# Mutating a minibinder against a DsrE/DsrF-like protein

The target was a DsrE/DsrF-like family protein from Halobacteriales.

Target sequence: MQTVFHLGSADRAARALSNARNLLGDETVRVDAVAVVANGDGVRALLRRGEYREDVADLGGRVDFLACANSLDRYDLTPDDLADGVDVVSSGVGELTRLQSGGYAYVKP

Starting binder sequence: MSALAAEVFSLIAEIARKYPRYYPPIATQMAWYLEERARAAANGNGNGDDDDDDDFDDFDLEGFRDFLRQLLAESQ

A model of the two together, with the target as the first chain:
């Protein structure tokens, strides 16, 4: 099973991360991949100095954290502002589309 | 309505014909786009002052157009 969590707002980050942790910890489910794609305000949840930096570090070995480059630009952020291990994609919506085409289930917390 | 949106819908139609496996995820993202448009229209009635700040497009329609263009170019 492959799941992508769409994080469109920083105020939804706690639920998105909790859902990802619960999925990874569910012994009744074979999890092949988990991704979190952040766009818009949601990119602020993946900041190096952000409230969730420890959650991102903890999950970074098992969850692919992906930030939309266009969203970073809109908030005057750069990839250097992101927590370690967060990858940047050219378009969050494009990445969501590509992952779903590759078999990811789409969950918007 | 806008030229950007018209281009996106044209690209979607072409992709749906050539690569039908992409249509369900594209439809999912277009539902998100329409939801954002509806939310912006409802909340944009605070137009006494600051509609430009509400113009942040979380969907990123331009990025989606670029993604769809790239998808078609890779397959040609």

All structures were computer models, and their effects on binding were predicted rather than measured.

## The contacts around target Thr97

The first step combined two binder mutations, p.Asp58Ser and p.Phe67Glu. Asp58 had made a backbone hydrogen bond with target Asn39, while Phe67 had rested against target Gly94, Thr97 and Arg98. Predicted affinity fell, so the starting design was kept. The variant could not be placed reliably on the target. Glutamate may have been a poor substitute for a nonpolar ring, even beside an arginine, but either mutation could have been responsible.

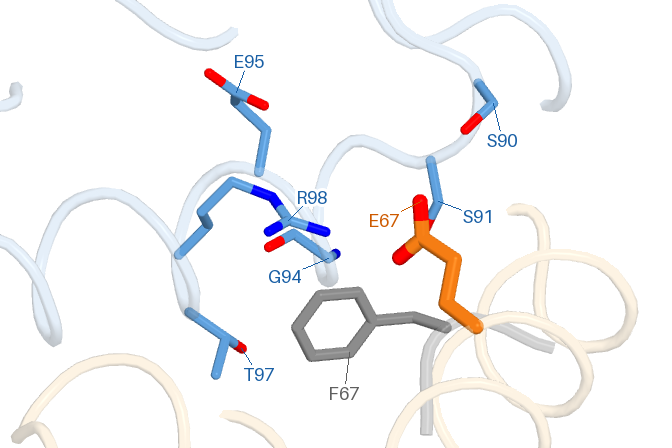
Binder p.Phe67Glu is overlaid on the earlier pose, with the old side chain gray, the new one orange and target residues, including Gly94, Thr97 and Arg98, blue. These views use one predicted model apiece and draw its polar contacts as dashes; the text follows the consensus of the predictions, so the two can differ.

Step 2 paired p.Pro25Arg with p.Phe67Ile. Pro25 had sat against target Thr97, Gln100 and Ser101, sharing Thr97 with binder Phe67. Computed binding went down sharply, and no dependable complex emerged. A long, charged arginine plausibly fitted badly where compact proline had been, while isoleucine kept the hydrophobicity of phenylalanine without its flat face.

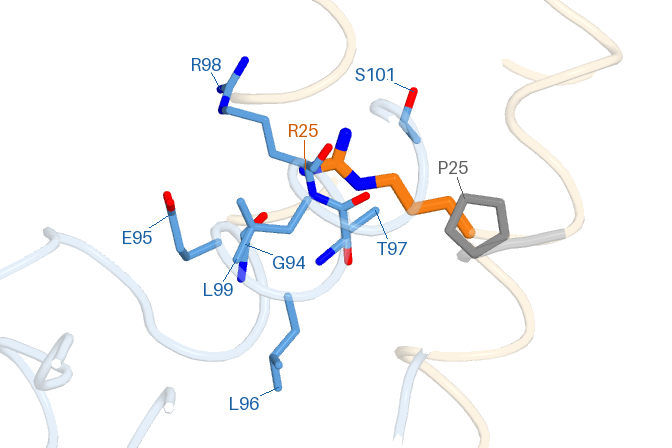
Binder p.Pro25Arg is superimposed on the earlier pose beside target Thr97, Arg98 and Ser101.

Step 3 changed the same two neighbours of target Thr97, through p.Pro25Ala and p.Phe67His. The variant scored far below the starting design, with its placement uncertain. Keeping one side chain small and the other aromatic was apparently insufficient: alanine lacks proline's rigidity, and histidine is more polar than phenylalanine.

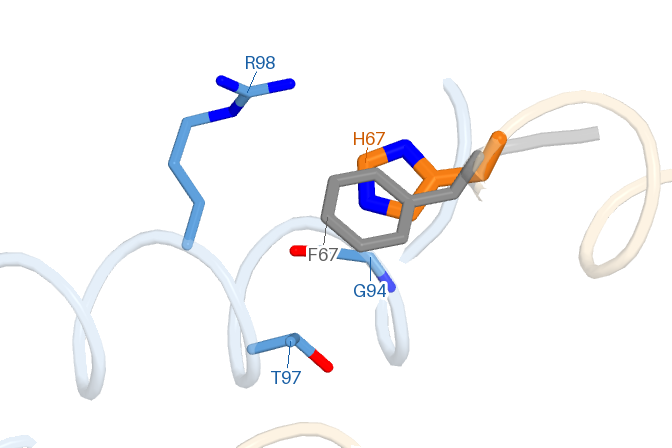
Binder p.Phe67His is laid over the earlier pose near target Gly94, Thr97 and Arg98.

Step 4 introduced p.Gln29His, p.Asp57Glu, p.Gly63Asn and p.Phe67Tyr. Gln29 had touched target Val93, Asp57 had made a backbone hydrogen bond with target Arg74, Gly63 had grazed target Asn70 and Ser91, and Phe67 had covered the patch around target Gly94. Predicted affinity was much lower. With four mutations and no trustworthy structure, the cause remained open.

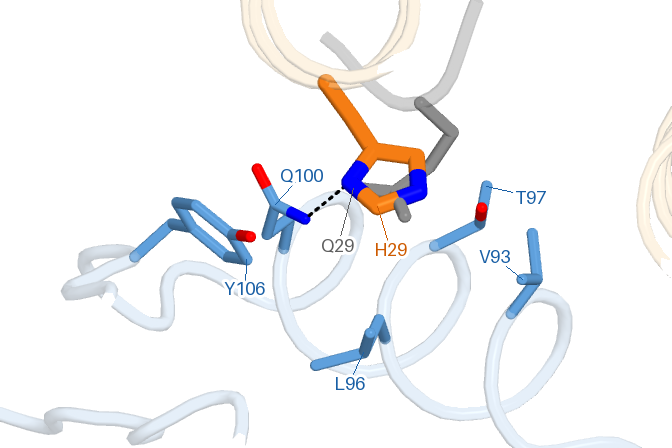
Binder p.Gln29His is shown with target Val93, Leu96 and Tyr106.

Step 5 tried p.Ile26Phe and p.Arg69Gln. Ile26 had only brushed target Thr97, and Arg69 had had no consistent partner on the target. Predicted affinity fell steeply, leaving the starting sequence as the best design so far. No clear binding mode appeared. The larger ring may have crowded the interface, although losing Arg69 could also have affected the binder's own helix.

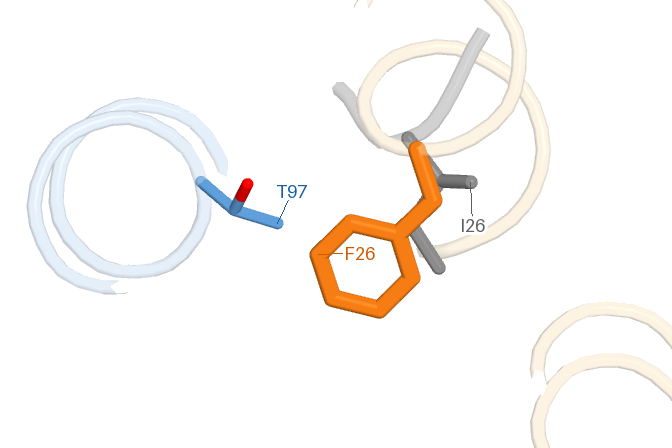
Binder p.Ile26Phe is overlaid on the earlier pose next to target Thr97.

## The polar patch around target Asn39 and Arg74

Step 6 combined p.Trp32Tyr and p.Asp55Tyr. Trp32 had lain against target His6, Asn39 and Val93, and Asp55 had made a backbone hydrogen bond with target Arg74. Predicted affinity rose, and both mutations were carried forward.

Tyr32 kept the old contacts, reached target Lys108 and hydrogen-bonded to target Asn39, whereas Tyr55 made no lasting contact. Binder Asp57 gained a salt bridge with target Arg74, and binder Asp58 met target Gly40 and hydrogen-bonded to target Tyr75. Binder Gln29 lost touch with target Val93. A ring bearing a hydroxyl probably suited this partly polar site, though removing Asp55 may also have helped its acidic neighbours settle.

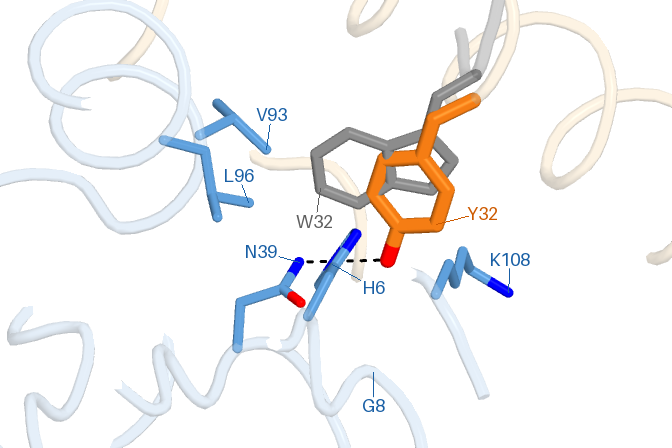
Binder p.Trp32Tyr appears among target His6, Asn39, Val93 and Lys108.

Step 7 made p.Thr28Trp and p.Asp60Ser. Thr28 had touched target Tyr106, while Asp60, in a loop, had leaned on target Asn70 and hydrogen-bonded to it. The variant scored far below the best design so far and could not be positioned with confidence. Tryptophan may have been too bulky, or serine too short to preserve the hydrogen bond.

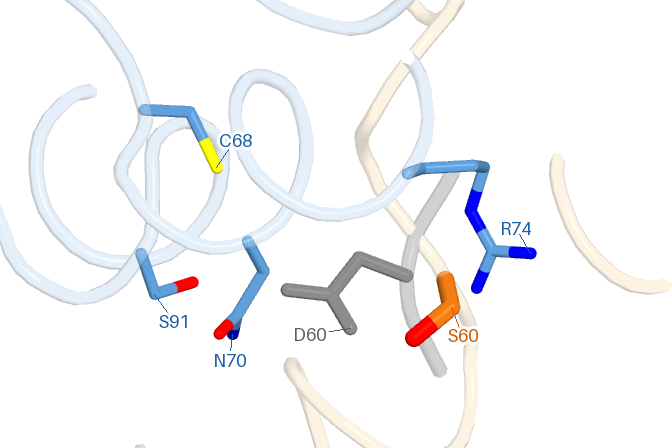
Binder p.Asp60Ser is superimposed on the earlier pose near target Cys68, Asn70 and Arg74.

Step 8 brought p.Pro25Gly and p.Tyr32Asn. Pro25 had met target Thr97, Gln100 and Ser101, and Tyr32 had spanned target His6, Asn39, Val93 and Lys108. Computed binding went down a long way, and the interface was left undefined. Both mutations removed a ring, probably costing packing surface, and glycine may also have loosened the backbone.

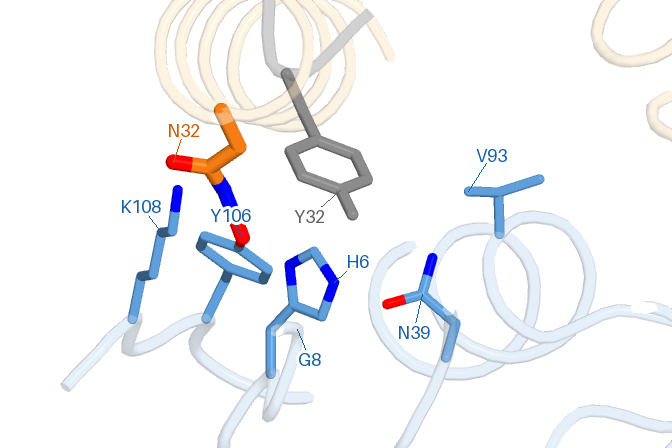
Binder p.Tyr32Asn is drawn with target His6, Asn39 and Lys108.

Step 9 joined p.Tyr32Leu, p.Asp57Tyr, p.Asp58Leu and p.Asp60Tyr. Between them, the old residues had supplied polar bonds to target Asn39, Asn70, Arg74 and Tyr75. Predicted affinity was far lower, with no reliable arrangement of the two proteins. The likely cost was the polar network, since leucine side chains cannot hydrogen-bond and tyrosine lacks aspartate's charge.

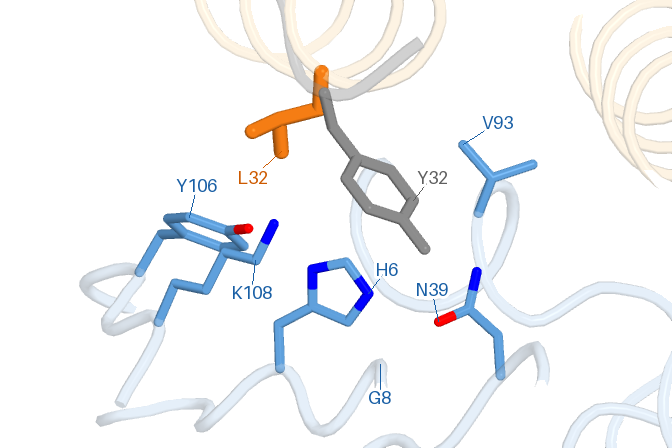
Binder p.Tyr32Leu is shown beside target His6, Asn39 and Val93.

## The helix bearing target Val93 and its surroundings

Step 10 paired p.Ala3Arg with p.Ile26Leu. Ala3 had made no regular contact with the target, and Ile26 had just reached target Thr97. Computed binding went up, and this became the best design so far. Leu26 now sat against target Thr97, binder Phe64 gained contact with target Gly94, and Arg3 found no steady partner. Leucine branches farther from the backbone than isoleucine and favors helices, which may have improved the fit, although its effect was not separated from that of Arg3.

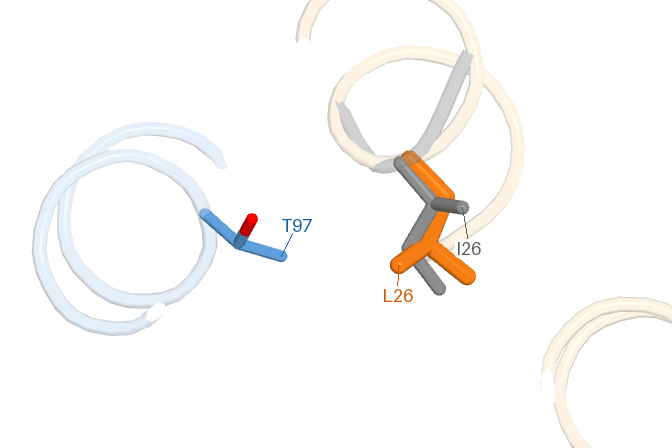
Binder p.Ile26Leu appears beside target Thr97.

Step 11 tested p.Thr28Phe and p.Phe67Asn. Thr28 had adjoined target Tyr106, and Phe67 had covered target Gly94, Thr97 and Arg98. Predicted affinity fell heavily, and the new contacts could not be established. Small, polar asparagine probably could not replace the ring's surface, and position 28 may again have received too much bulk.

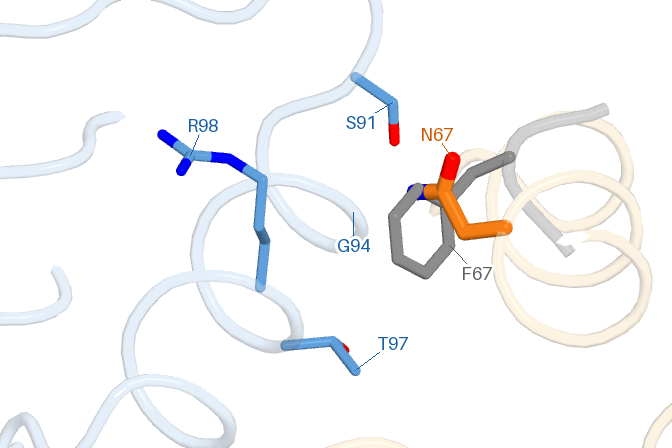
Binder p.Phe67Asn is drawn with target Gly94, Thr97 and Arg98.

Step 12 combined the reversion p.Tyr32Trp with p.Asp57Trp. Tyr32 had hydrogen-bonded to target Asn39, and Asp57 had formed a salt bridge with target Arg74. The pair scored far below the best design so far and gave no convincing complex. Because the starting design had accommodated Trp32, the bulky, uncharged Trp57 was a plausible culprit, perhaps compounded by loss of the tyrosine hydroxyl.

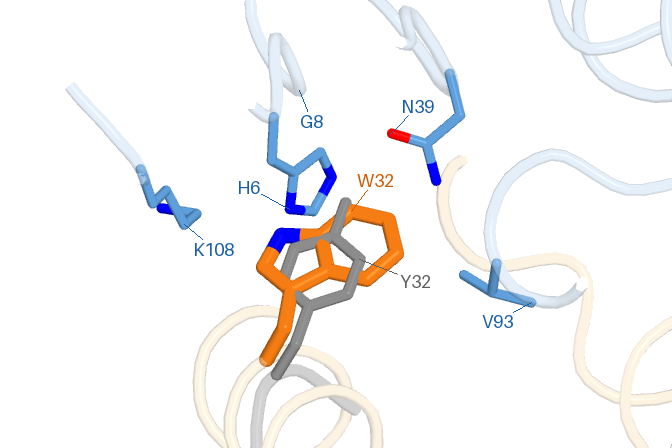
Binder p.Tyr32Trp is shown among target His6, Asn39, Val93 and Lys108.

Step 13 introduced p.Tyr55Phe and p.Gly63His. Tyr55 had skimmed target Arg74, as Gly63 had target Asn70 and Ser91. Computed binding went down markedly, and the binder's position was uncertain. Such faint contacts did not explain the loss, though there may have been little room for a side chain at position 63.

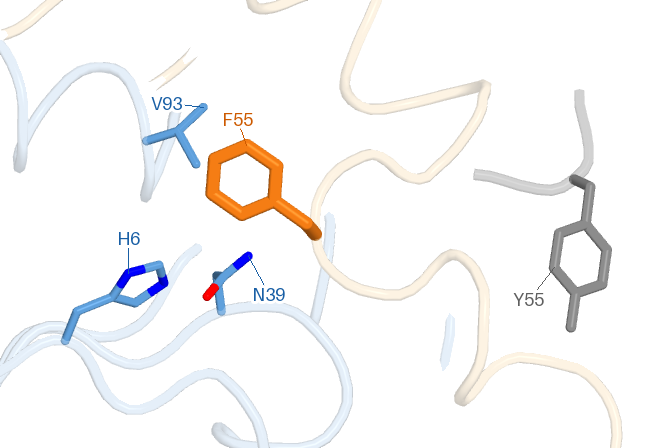
Binder p.Tyr55Phe is laid over the earlier pose, with target His6, Asn39 and Val93 drawn.

Step 14 made p.Gln29Leu, p.Asp57Tyr, p.Asp58Thr and p.Phe67His. By then Gln29 had come to touch target Leu96, both aspartates had salt bridges with target Arg74, and Phe67 still lay beside target Thr97. Predicted affinity was much lower, without a well-defined interface. Losing both charges and the nonpolar ring could have masked any benefit from leucine.

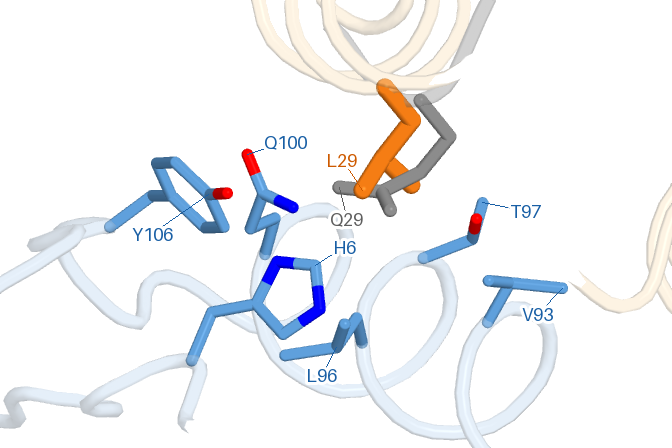
Binder p.Gln29Leu appears with target Val93, Leu96 and Tyr106.

Step 15 tried p.Leu26Tyr and p.Phe59Trp. Leu26 had rested on target Thr97, and Phe59 on target Val93. Predicted affinity fell sharply, and no credible placement was found. Both side chains grew, so crowding was a reasonable explanation, consistent with the earlier result for phenylalanine at position 26.

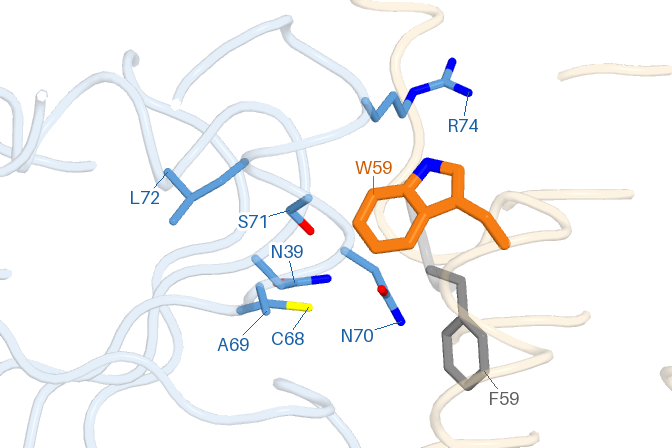
Binder p.Phe59Trp is overlaid on the earlier pose near target Asn39, Cys68 and Asn70.

Step 16 combined p.Pro25Gln, p.Asp57Glu, p.Asp58Leu and p.Asp60Tyr. Pro25 had nestled against target Thr97, Gln100 and Ser101, while the aspartates had bonded to target Asn39, Asn70, Arg74 and Tyr75. The variant scored far below the best design so far, its binding mode unresolved. Keeping a negative charge at position 57 apparently could not offset the other changes.

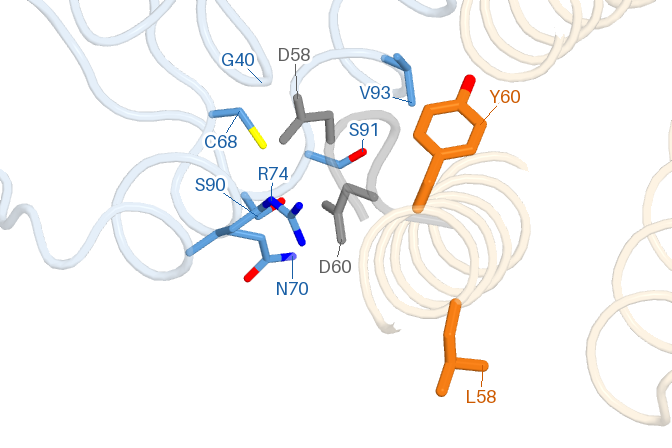
Binder p.Asp60Tyr and p.Asp58Leu are superimposed on the earlier pose beside target Gly40, Asn70 and Arg74.

Step 17 brought p.Gln29Arg, p.Ala41Glu, p.Gly46Ala and p.Asp57Gly. Gln29 had touched target Leu96 and Asp57 had paired with target Arg74, while the other two had made no persistent contact. Computed binding went down greatly, leaving no dependable structure to inspect. Placing a charge beside a nonpolar leucine and removing a salt bridge could each have contributed.

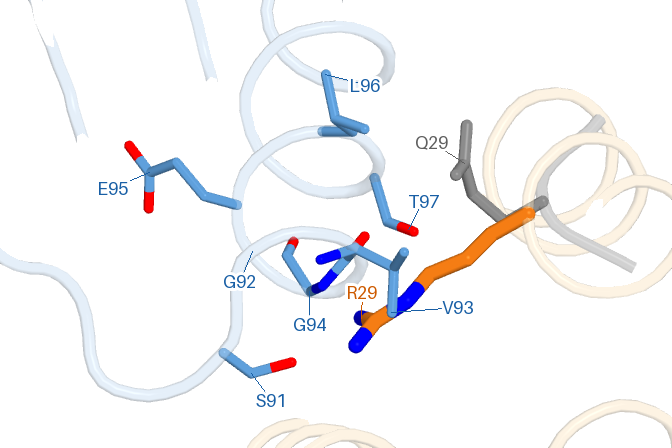
Binder p.Gln29Arg is laid over the earlier pose near target Val93, Leu96 and Thr97.

Step 18 introduced p.Tyr19Leu, p.Arg21Asn, p.Gln29Met and p.Asp49Asn. Of the old residues, only Gln29 had held a steady contact, with target Leu96. Predicted affinity was higher, and all four mutations were kept.

Met29 lay against target Val93, Leu96 and Tyr106. Asn21 lightly touched target Ser101, to which binder Tyr22 gained a hydrogen bond, while Leu19 and Asn49 had no regular partners. Flexible, nonpolar methionine probably matched the hydrophobic patch better than glutamine's amide, but no variant isolated its contribution.

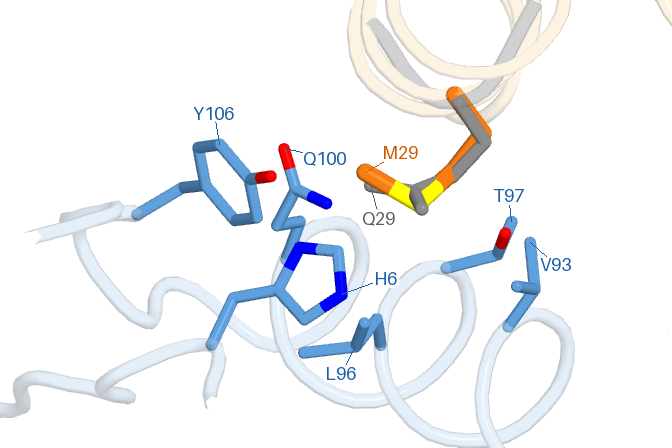
Binder p.Gln29Met is shown among target Val93, Leu96 and Tyr106.

Step 19 paired p.Tyr32Thr with p.Phe59Leu. Tyr32 had contacted target His6 and Lys108 and hydrogen-bonded to target Asn39, and Phe59 had covered target Val93. Predicted affinity fell steeply, so neither mutation was kept.

Thr32 retained only target Lys108, and Leu59 scarcely reached target Asn39 and Val93. Binder Glu36 gained a salt bridge with target Lys108. However, binder Tyr22 lost its hydrogen bond to target Ser101, binder Phe64 left target Gly94, and binder Glu74 lost a salt bridge with target Arg98. Replacing both rings with smaller side chains seemed to loosen the wider interface.

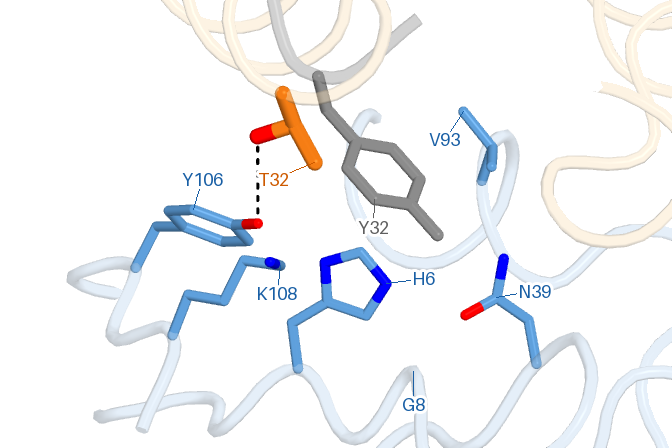
Binder p.Tyr32Thr is drawn with target His6, Asn39 and Lys108.

## The whole interface

The best design overall came from step 18, with a confidently modelled interface and a predicted affinity far higher than at the start. It carried p.Ala3Arg, p.Tyr19Leu, p.Arg21Asn, p.Ile26Leu, p.Gln29Met, p.Trp32Tyr, p.Asp49Asn and p.Asp55Tyr.

Final binder sequence: MSRLAAEVFSLIAEIARKLPNYYPPLATMMAYYLEERARAAANGNGNGNDDDDDYFDDFDLEGFRDFLRQLLAESQ

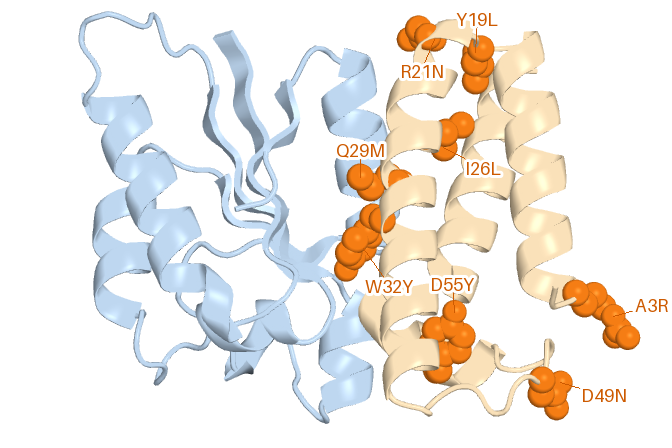
The final complex is shown with the target pale blue, the binder pale orange and side chains that differ from the start as orange spheres.

The predictions favored closely fitting, mostly nonpolar side chains along the target helix from Val93 to Ser101. On the binder, these were compact Pro25, aliphatic Leu26, flexible Met29 and the rings of Tyr22, Phe59, Phe64 and Phe67, with small Thr28 beside target Tyr106.

At the polar patch, they favored a hydrogen-bonding ring at binder position 32, facing target Asn39, and short acidic side chains nearby: Asp58 for target Arg74 and Tyr75, and Asp60 for target Asn70. Binder Asp57 was also retained, although it was not among the final contacts. Elsewhere, binder Glu74 complemented target Arg98.

Since mutations always came in groups, the warnings for individual binder positions remained inferences. The predictions disfavored replacing Pro25 or Phe67, putting aromatic rings at 26 or 28, enlarging Gly63, resizing Phe59, removing the ring at 32, and stripping the charges from 57, 58 and 60.